A cysteine lies at the center of this site on bacterial peptide deformylase, in a loop between a glycine and a leucine. It helps hold the metal with which the enzyme removes the formyl group from newly made proteins. The binder is a nanobody, and every structure and outcome described here is computed from a model of the pair, not measured.

Target sequence: MLMIHPIKTYPDRVLREKAKEVPRVTDEINRLCKDMIETMCAANGVGLAANQIGLSLRIITLETGSEKASSPLAVVNPEIVRLEGEEAGEEGCLSIPGFYEAVKRAQRVVLRGIDIEGKELRIECTGLLARACQHEVDHLNGILFVDHLSPVKKQLFKREYAKEKK

Starting nanobody: EVQLVESGGGLVQPGGSLRLSCAASGGTSTIFSMGWFRQAPGKEREFVAAIRLSDGKAAYADSVKGRFTISADNSKNTAYLQMNSLKPEDTAVYYCAKMWGQYVDDWGQGTLVTVSS

Computed backbone of the complex, before any changes:
């Protein structure tokens, strides 16, 4: 019933698409959200965006629990409505395996959206969860974390990483 | 909270080998993944390798593939980095990292590896 979707990797064009808003959480969307959670967990990730499985829909998933008590969450039509502070930290991406780099993000965000039951949700995210929220919402706008790097580092990434993926 | 203790650094000739260890202790959380990053003089810290403790799945930076092997003893929350065919450009302080999915949660203090004749 639940499905593991192949994760698309850089430089797949779907990762650059702007995701479409989801009008309603239908049974089909509900199943997709569950598939995305399963896909994220199987890939050992704590965040995933639908673009990363080849679907340009405004859906993300996040691990909001702990290592001992996993509590994955799917958010439909997610929106960051408040950003506070700033902190640099190393990020990786399931769609850019083997590459990590420091990226500056807000320390605290408020995320709004629709849950898998079709109800409005609003959560305050701090720390790594705040970083994950910003990272996953960027995906929905065709933005990869490497886009936040300095021009020099960005150029180096494109040259070195793209060579390996031909 | 969690304490990461690296060991095994030192001076080695080009072509030689070293084995680094990183033991995690303290804290209240189960360790999800452990990894190694390195920082050469005048450069920024870069990813080397990571391993998921539950099943041993590993990832490597391209610059070390085929030469370095990461492994883990899940029962001891310990990761190891076997470094073979070492080159002068591998000279760096090597940092152990506790990782949470795609993100780094905690850092060790680092251990120096010098590859020089």
């Amino acid at each position: 019933m639940l499905m593991i979707h192949p994760i698309k990797t850089y430089p797949d064009r779907v990762l650059r698409e702007k995701a479409k808003e989801v009008p309603r959480v239908t049974d089909e969307i509900n199943r997709l959200c569950k598939d995305m959670i399963e896909t994220m967990c199987a890939a050992n990730g704590v965040g995933l965006a639908a673009n990363q499985i080849g679907l340009s829909l405004r859906i993300i998933t996040l691990e909001t629990g702990s290592e001992k008590a996993s509590s994955p969450l799917a958010v439909v039509n997610p929106e960051i409505v408040r950003l506070e502070g700033e902190e640099a930290g190393e990020e990786g991406c399931l769609s850019i395996p083997g590459f990590y780099e420091a990226v500056k993000r807000a320390q605290r965000v408020v995320l709004r959206g629709i849950d898998i039951e079709g109800k409005e949700l609003r959560i305050e995210c701090t720390g790594l969860l705040a970083r994950a929220c910003q990272h996953e919402v960027d995906h929905l706008n065709g933005i990869l974390f490497v886009d936040h790097l300095s021009p020099v580092k960005k150029q180096l990434f494109k040259r070195e990483y793209a060579k390996e993926k031909k | 909270e969690v304490q990461l203790v690296e060991s095994g650094g030192g001076l080695v000739q080009p072509g030689g080998s070293l084995r680094l260890s990183c033991a995690a202790s303290g804290g209240t959380s189960t360790i999800f993944s452990m990894g190694w990053f390195r920082q050469a003089p005048g450069k920024e810290r870069e990813f080397v390798a990571a391993i998921r403790l539950s099943d041993g799945k590993a990832a490597y930076a391209d610059s070390v593939k085929g030469r370095f092997t990461i492994s883990a003893d899940n029962s001891k929350n310990t990761a190891y980095l076997q470094m073979n065919s070492l080159k002068p450009e591998d000279t760096a302080v090597y940092y152990c990292a506790k990782m949470w999915g795609q993100y780094v949660d905690d850092w060790g203090q680092g251990t120096l590896v010098t590859v020089s004749s």

Numbering runs sequentially along each chain and follows no antibody scheme. The nanobody's third binding loop, CDR3, places Gln102 against that cysteine, the target's Cys93, while Trp100 and Tyr103 of the same loop both rest on the target's Val46 and Leu128. CDR1 lies beside the target's Asn44 and Glu67, CDR2 also meets Asn44, and framework phenylalanines cover the target's Tyr100. Each mutant is made from, and compared with, the incumbent, the best design so far. All substitutions are in the binder.

The first mutant has tyrosine in place of Phe32 in CDR1, with serine in place of both Gly101 and Tyr103 in CDR3. Predicted affinity decreases sharply. Phe32 originally lies against the target's Asn44 and Glu67, and Tyr103 against its Val46, Glu91, Leu128, Arg131 and Ala132. The mutant cannot be placed reliably on the target. Losing the large ring at 103 is a plausible cause, but the three substitutions cannot be separated.

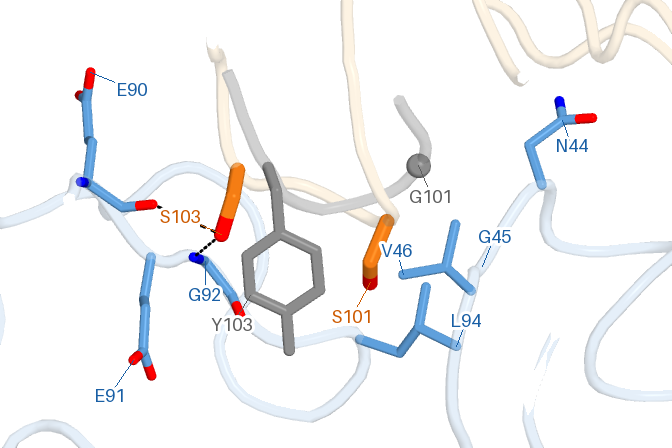
Serine in place of Tyr103 and Gly101 near the target's Val46, Glu91 and Leu94, with old side chains gray, new ones orange and target residues blue. In every panel, a dashed line is a polar contact in that particular model; a bond that most other predictions lack is treated as absent in the text.

Next come isoleucine in place of Met99, histidine in place of Trp100 and arginine in place of Gln102, all in CDR3. The calculation strongly disfavors them. In the incumbent, Gln102 fits against the target's Gly45, Gly92, Cys93 and Leu94 and hydrogen-bonds to the backbone of its Val46 and Gly47. A longer, charged arginine may suit that space poorly, though the mutant has no dependable pose and either companion could be responsible.

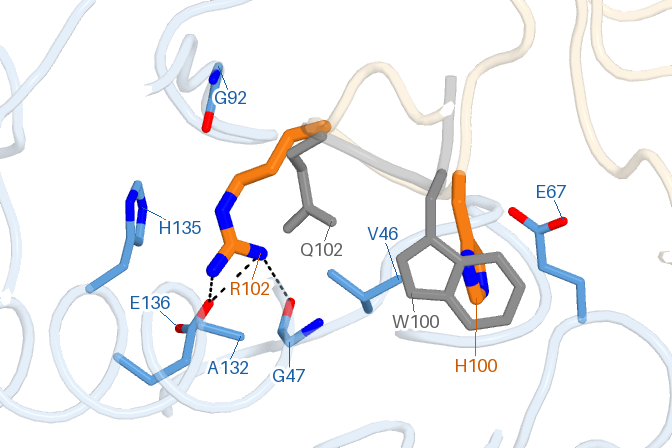
Arginine in place of Gln102 and histidine in place of Trp100, with the target's Val46, Gly47, Glu67 and His135.

Serine in place of Thr30, in CDR1, leaves predicted affinity about the same. Threonine only grazes the target's Glu67 and Lys68. Serine, smaller by a methyl group, settles against Lys68 to no evident benefit, so the starting design remains the incumbent.

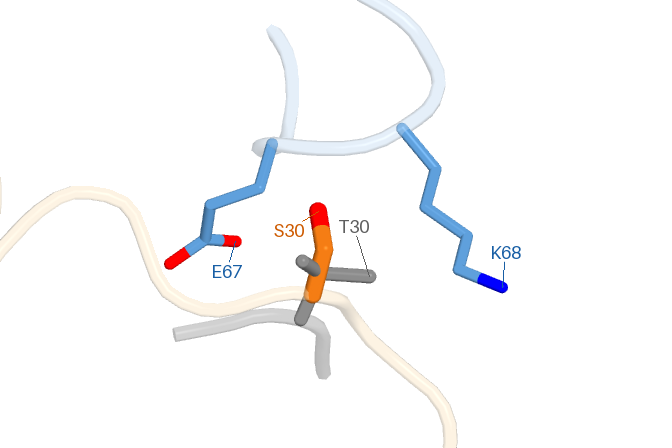
Serine in place of Thr30, beside the target's Glu67 and Lys68.

A mutant with isoleucine in place of Met99, lysine in place of Trp100 and tyrosine in place of Gly101 is predicted to weaken binding greatly. The incumbent's Trp100 spreads across the target's Val46, Glu63, Ser66, Glu67 and Leu128. Lysine could complement the glutamates but lacks that broad, flat surface, and tyrosine adds bulk where there was no side chain. No trustworthy pose emerges to distinguish these possibilities.

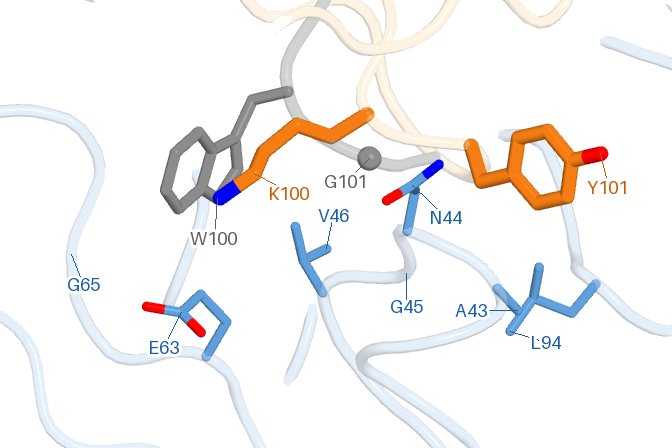
Lysine in place of Trp100 and tyrosine in place of Gly101, near the target's Asn44, Val46, Glu63 and Leu94.

In CDR1, arginine in place of both Thr30 and Phe32 comes with isoleucine in place of Ser33. Predicted affinity increases, and this mutant becomes the incumbent. The contacts do not explain the gain: Phe32's packing and its backbone hydrogen bond to the target's Glu67 disappear, and the new residues only skim the surface. Positive charge near Glu67 may help, but no single substitution can take the credit.

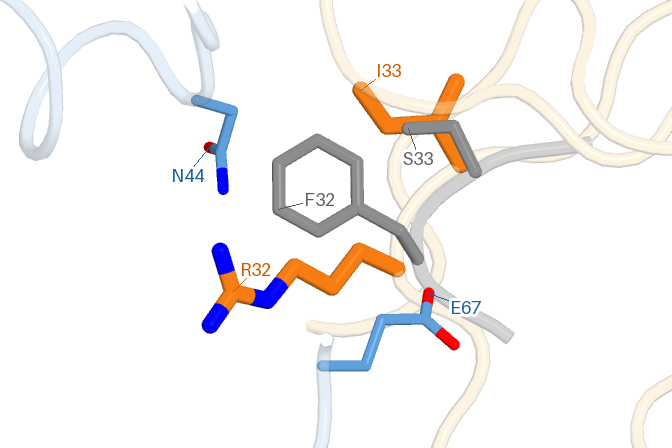
Arginine in place of Phe32 and isoleucine in place of Ser33, with the target's Asn44 and Glu67.

On that background, alanine in place of Ser29, serine in place of Arg32 and asparagine in place of Tyr103 are heavily disfavored by the calculation. Ser29 touches the target's Lys68 and Arg32 hardly reaches the target, whereas Tyr103 is extensively packed. That makes the small, polar asparagine the likeliest culprit, although the mutant's placement is too uncertain to inspect.

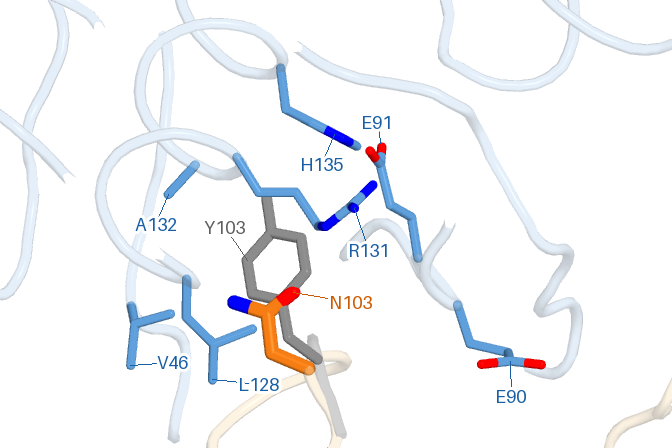
Asparagine in place of Tyr103, laid onto the earlier design's pose among the target's Val46, Leu128, Arg131 and Ala132.

Glutamine in place of Lys98, in CDR3, is predicted to weaken binding. Lysine forms a salt bridge with the target's Glu67, while neutral glutamine finds no lasting partner. The binder's Arg30 now leans on Glu67, apparently without making up the loss. Since this substitution comes alone, it is good evidence that the charge pair is useful.

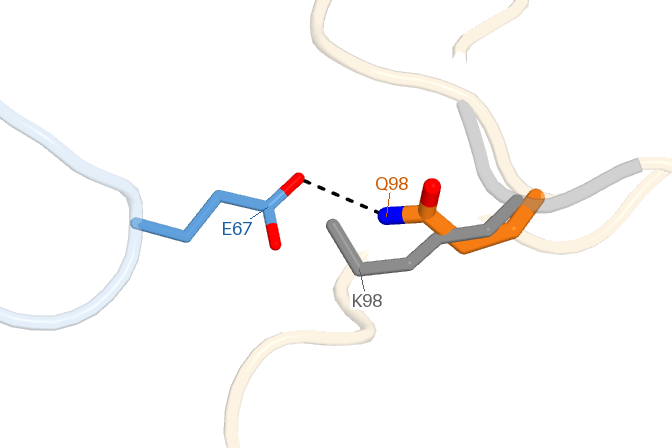
Glutamine in place of Lys98, near the target's Glu67.

With asparagine in place of Ser29, arginine in place of Tyr103 and asparagine in place of Asp105, predicted affinity decreases steeply. The incumbent's Tyr103 and Asp105 both lie on the target's Leu128, and the mutant yields no convincing arrangement. Arginine at 103 would bring a positive charge into a partly nonpolar patch beside the target's Arg131, a possible mismatch that is not tested alone.

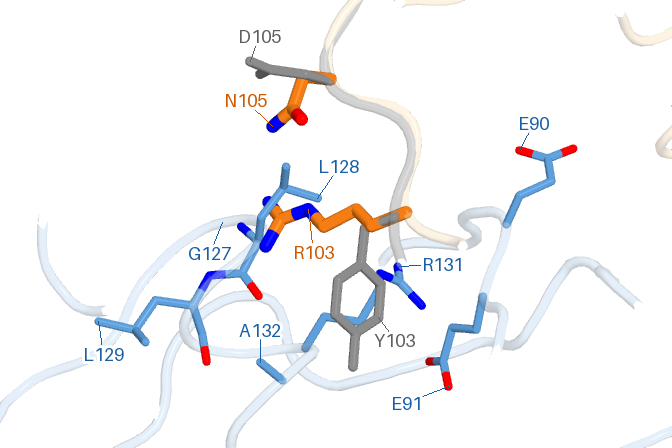
Arginine in place of Tyr103 and asparagine in place of Asp105, overlaid on the earlier design's pose by the target's Glu91, Leu128 and Arg131.

Isoleucine in place of Arg52, in CDR2, is predicted to strengthen binding and is carried forward with the three CDR1 substitutions. Arginine hydrogen-bonds to the target's Asn44, and isoleucine packs against that same residue. A surface hydrogen bond competes with water and restrains a flexible side chain, so a compact nonpolar contact may be the better bargain here.

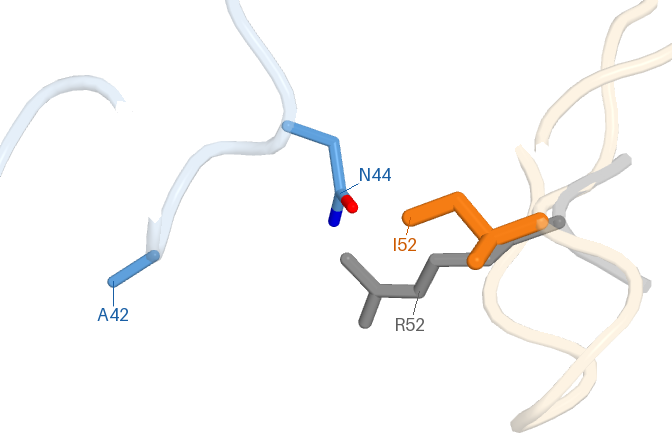
Isoleucine in place of Arg52, with the target's Ala42 and Asn44.

The next mutant has tyrosine in place of Ile52, valine in place of Trp100 and isoleucine in place of Val104. It is strongly disfavored by the calculation. Position 52 still meets the target's Asn44 and position 104 stays marginal, but valine keeps only Leu128 among tryptophan's target partners. In the framework, Arg45 loses a salt bridge to the target's Glu90, and Asp62 parts from the target's Glu164. The shrunken side chain at 100 is the leading suspect.

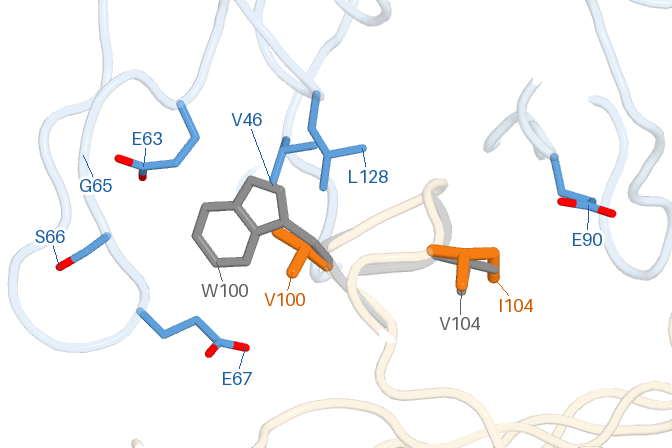
Valine in place of Trp100 and isoleucine in place of Val104, with the target's Val46, Glu67, Glu90 and Leu128.

Serine in place of Tyr103, now on its own, causes a large decrease in predicted affinity. No reliable pose remains. Serine keeps a hydroxyl but presumably cannot span the space between the target's Val46 and the helix bearing Leu128, Arg131 and Ala132. This substitution could have been enough to account for the first mutant's result.

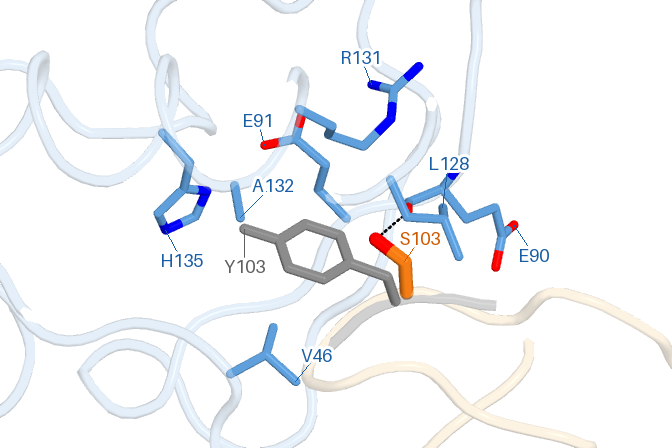
Serine in place of Tyr103, among the target's Val46, Glu91, Leu128, Arg131 and Ala132.

Lysine in place of Arg32 makes little difference to the prediction and is not kept. Arginine brushes the target's Asn44 and Glu67, and lysine only Glu67. Both are positive, so the result suggests that arginine's shape is dispensable while leaving the role of charge open.

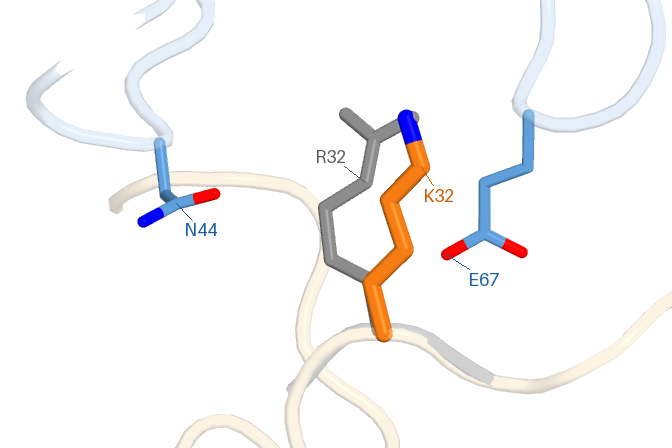
Lysine in place of Arg32, beside the target's Asn44 and Glu67.

Asparagine in place of Gly101 is disfavored by the calculation. Glycine scarcely meets the target, whereas asparagine makes hydrogen bonds involving backbone atoms with the target's Ala43, Asn44 and Tyr100 and presses on Asn44 and Leu94. Other contacts appear too, including a hydrogen bond from the binder's Gln102 to the target's Glu136. However, the binder's Ile52, Trp100 and Gln102 lose their packing on the target's Asn44, Leu128 and Gly45, respectively. The added side chain seems to gain its contacts by displacing better ones.

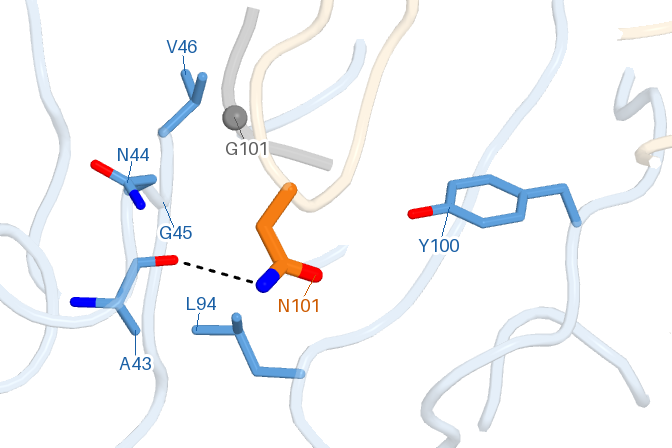
Asparagine in place of Gly101, with the target's Ala43, Asn44, Leu94 and Tyr100.

With tyrosine in place of Met99, predicted affinity decreases. Either side chain rests on the target's Tyr100, but the binder's Arg45 loses its salt bridge to the target's Glu90, Ile52 leaves the target's Asn44, and Asp62 approaches the target's similarly charged Glu160. A rigid ring may shift how the whole nanobody sits, where flexible methionine can adapt.

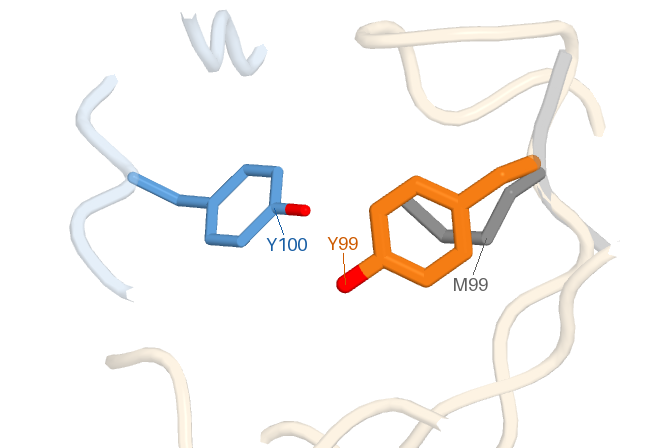
Tyrosine in place of Met99, next to the target's Tyr100.

Isoleucine in place of Tyr103 is predicted to weaken binding severely. It retains the target's Arg131 and Ala132 but gives up Val46, Glu91 and Leu128. Gains elsewhere, including a backbone hydrogen bond between the binder's Val104 and the target's Glu90, do not compensate. Taken with the serine result, this suggests that the position needs the ring's reach and shape, and that hydrophobicity alone is insufficient.

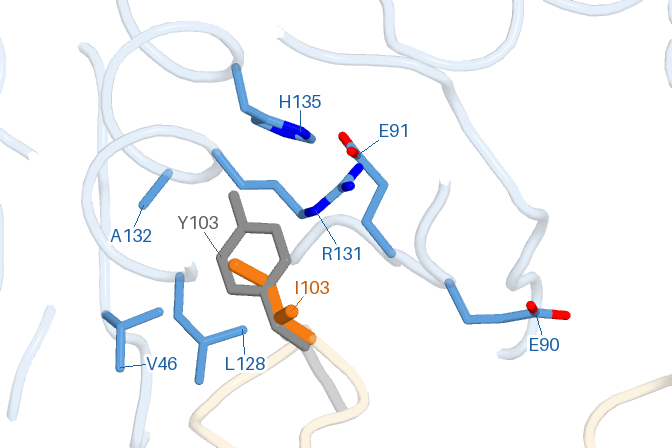
Isoleucine in place of Tyr103, with the target's Val46, Glu91, Leu128, Arg131 and Ala132.

Histidine in place of Arg30 leaves predicted binding essentially unchanged, and the incumbent stays. Arginine lightly touches the target's Glu67, and histidine is similarly remote from Glu67 and Lys68. The binder's Asp105 comes near the like-charged Glu67 without a clear net cost. A full positive charge at 30 thus appears unnecessary.

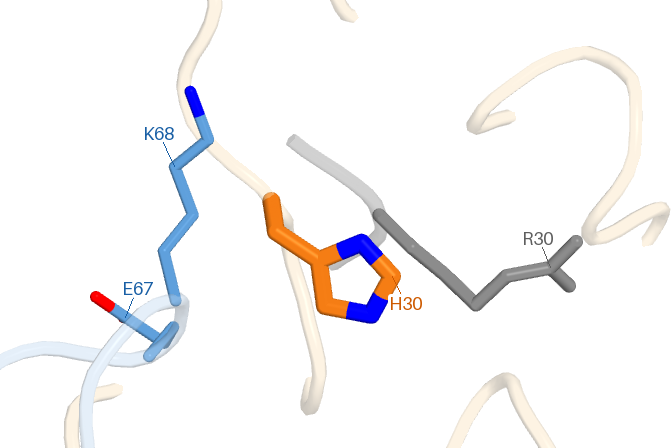
Histidine in place of Arg30, near the target's Glu67 and Lys68.

Asparagine in place of Arg32, phenylalanine in place of Trp100 and isoleucine in place of Asp105 together decrease predicted affinity by a wide margin. Phenylalanine meets the same target residues as tryptophan, and isoleucine still lies on the target's Leu128. The binder's Asn32 has no persistent contact, and its Arg45 loses the salt bridge to the target's Glu90. These modest differences do not readily explain so large a drop, nor single out one substitution.

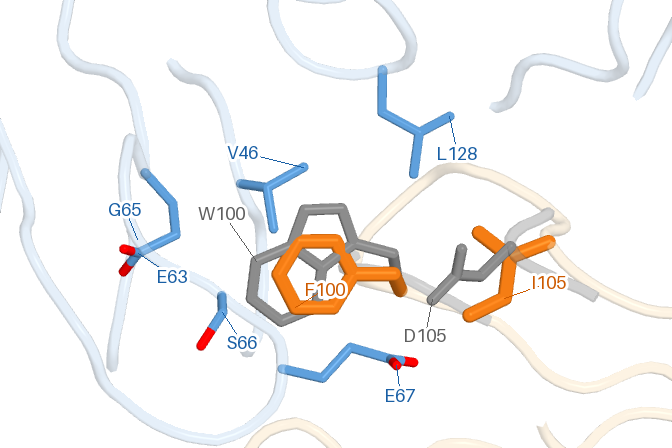
Phenylalanine in place of Trp100 and isoleucine in place of Asp105, with the target's Val46, Glu63, Glu67 and Leu128.

Histidine in place of Ser29 is neither favored nor disfavored to any clear degree. Serine rests against the target's Lys68, and histidine keeps that contact while adding packing and a hydrogen bond with Glu67. Such additions on a target loop may do little more than replace interactions with water. Serine is retained.

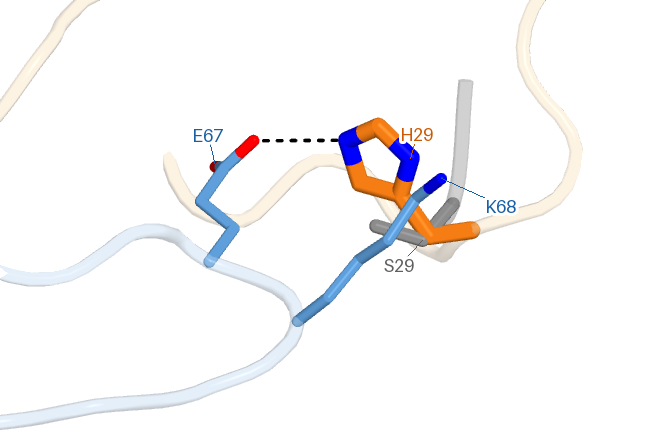
Histidine in place of Ser29, beside the target's Glu67 and Lys68.

The best design overall therefore has arginine in place of Thr30 and Phe32, and isoleucine in place of Ser33 and Arg52. The calculation favors it greatly over the start and models its interface with confidence.

Final nanobody: EVQLVESGGGLVQPGGSLRLSCAASGGTSRIRIMGWFRQAPGKEREFVAAIILSDGKAAYADSVKGRFTISADNSKNTAYLQMNSLKPEDTAVYYCAKMWGQYVDDWGQGTLVTVSS

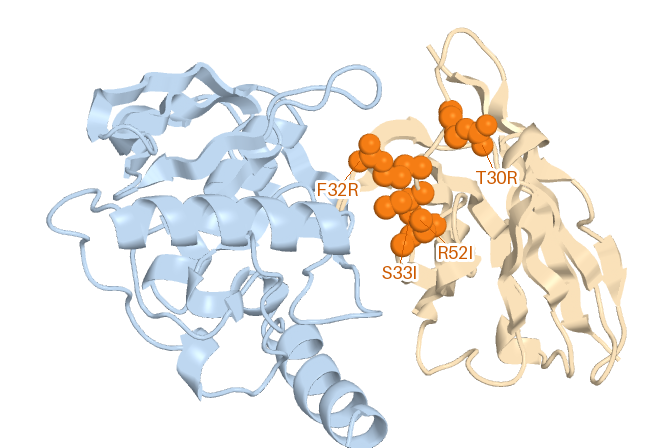
The whole final complex, with the target pale blue, the binder pale orange and the side chains that differ from the start as orange spheres.

For this target, the predictions favor a binder whose CDR3 carries the interface. The clearest preference is tyrosine at 103, reaching from the target's Val46 to the Leu128 helix. Single substitutions also support a positive lysine at 98 for the target's Glu67, a flexible methionine at 99 on the target's Tyr100, and glycine at 101. The broad ring of Trp100 and the hydrogen-bonding amide of Gln102 look important from their contacts, though both are changed only in combination. The framework adds support that is never directly tested: Phe37 and Phe47 cover the target's Tyr100, while Glu44 and Arg45 pair with the target's Lys153 and Glu90.

The predicted gains lie around that core, with compact, nonpolar isoleucine at binder position 52 and the CDR1 combination of Arg30, Arg32 and Ile33. Positions 29, 30 and 32 tolerate some variation. The predictions argue against replacing the ring at 103 with a smaller side chain, neutralizing 98, enlarging 99 or 101, and adding hydrogen bonds at the expense of existing packing.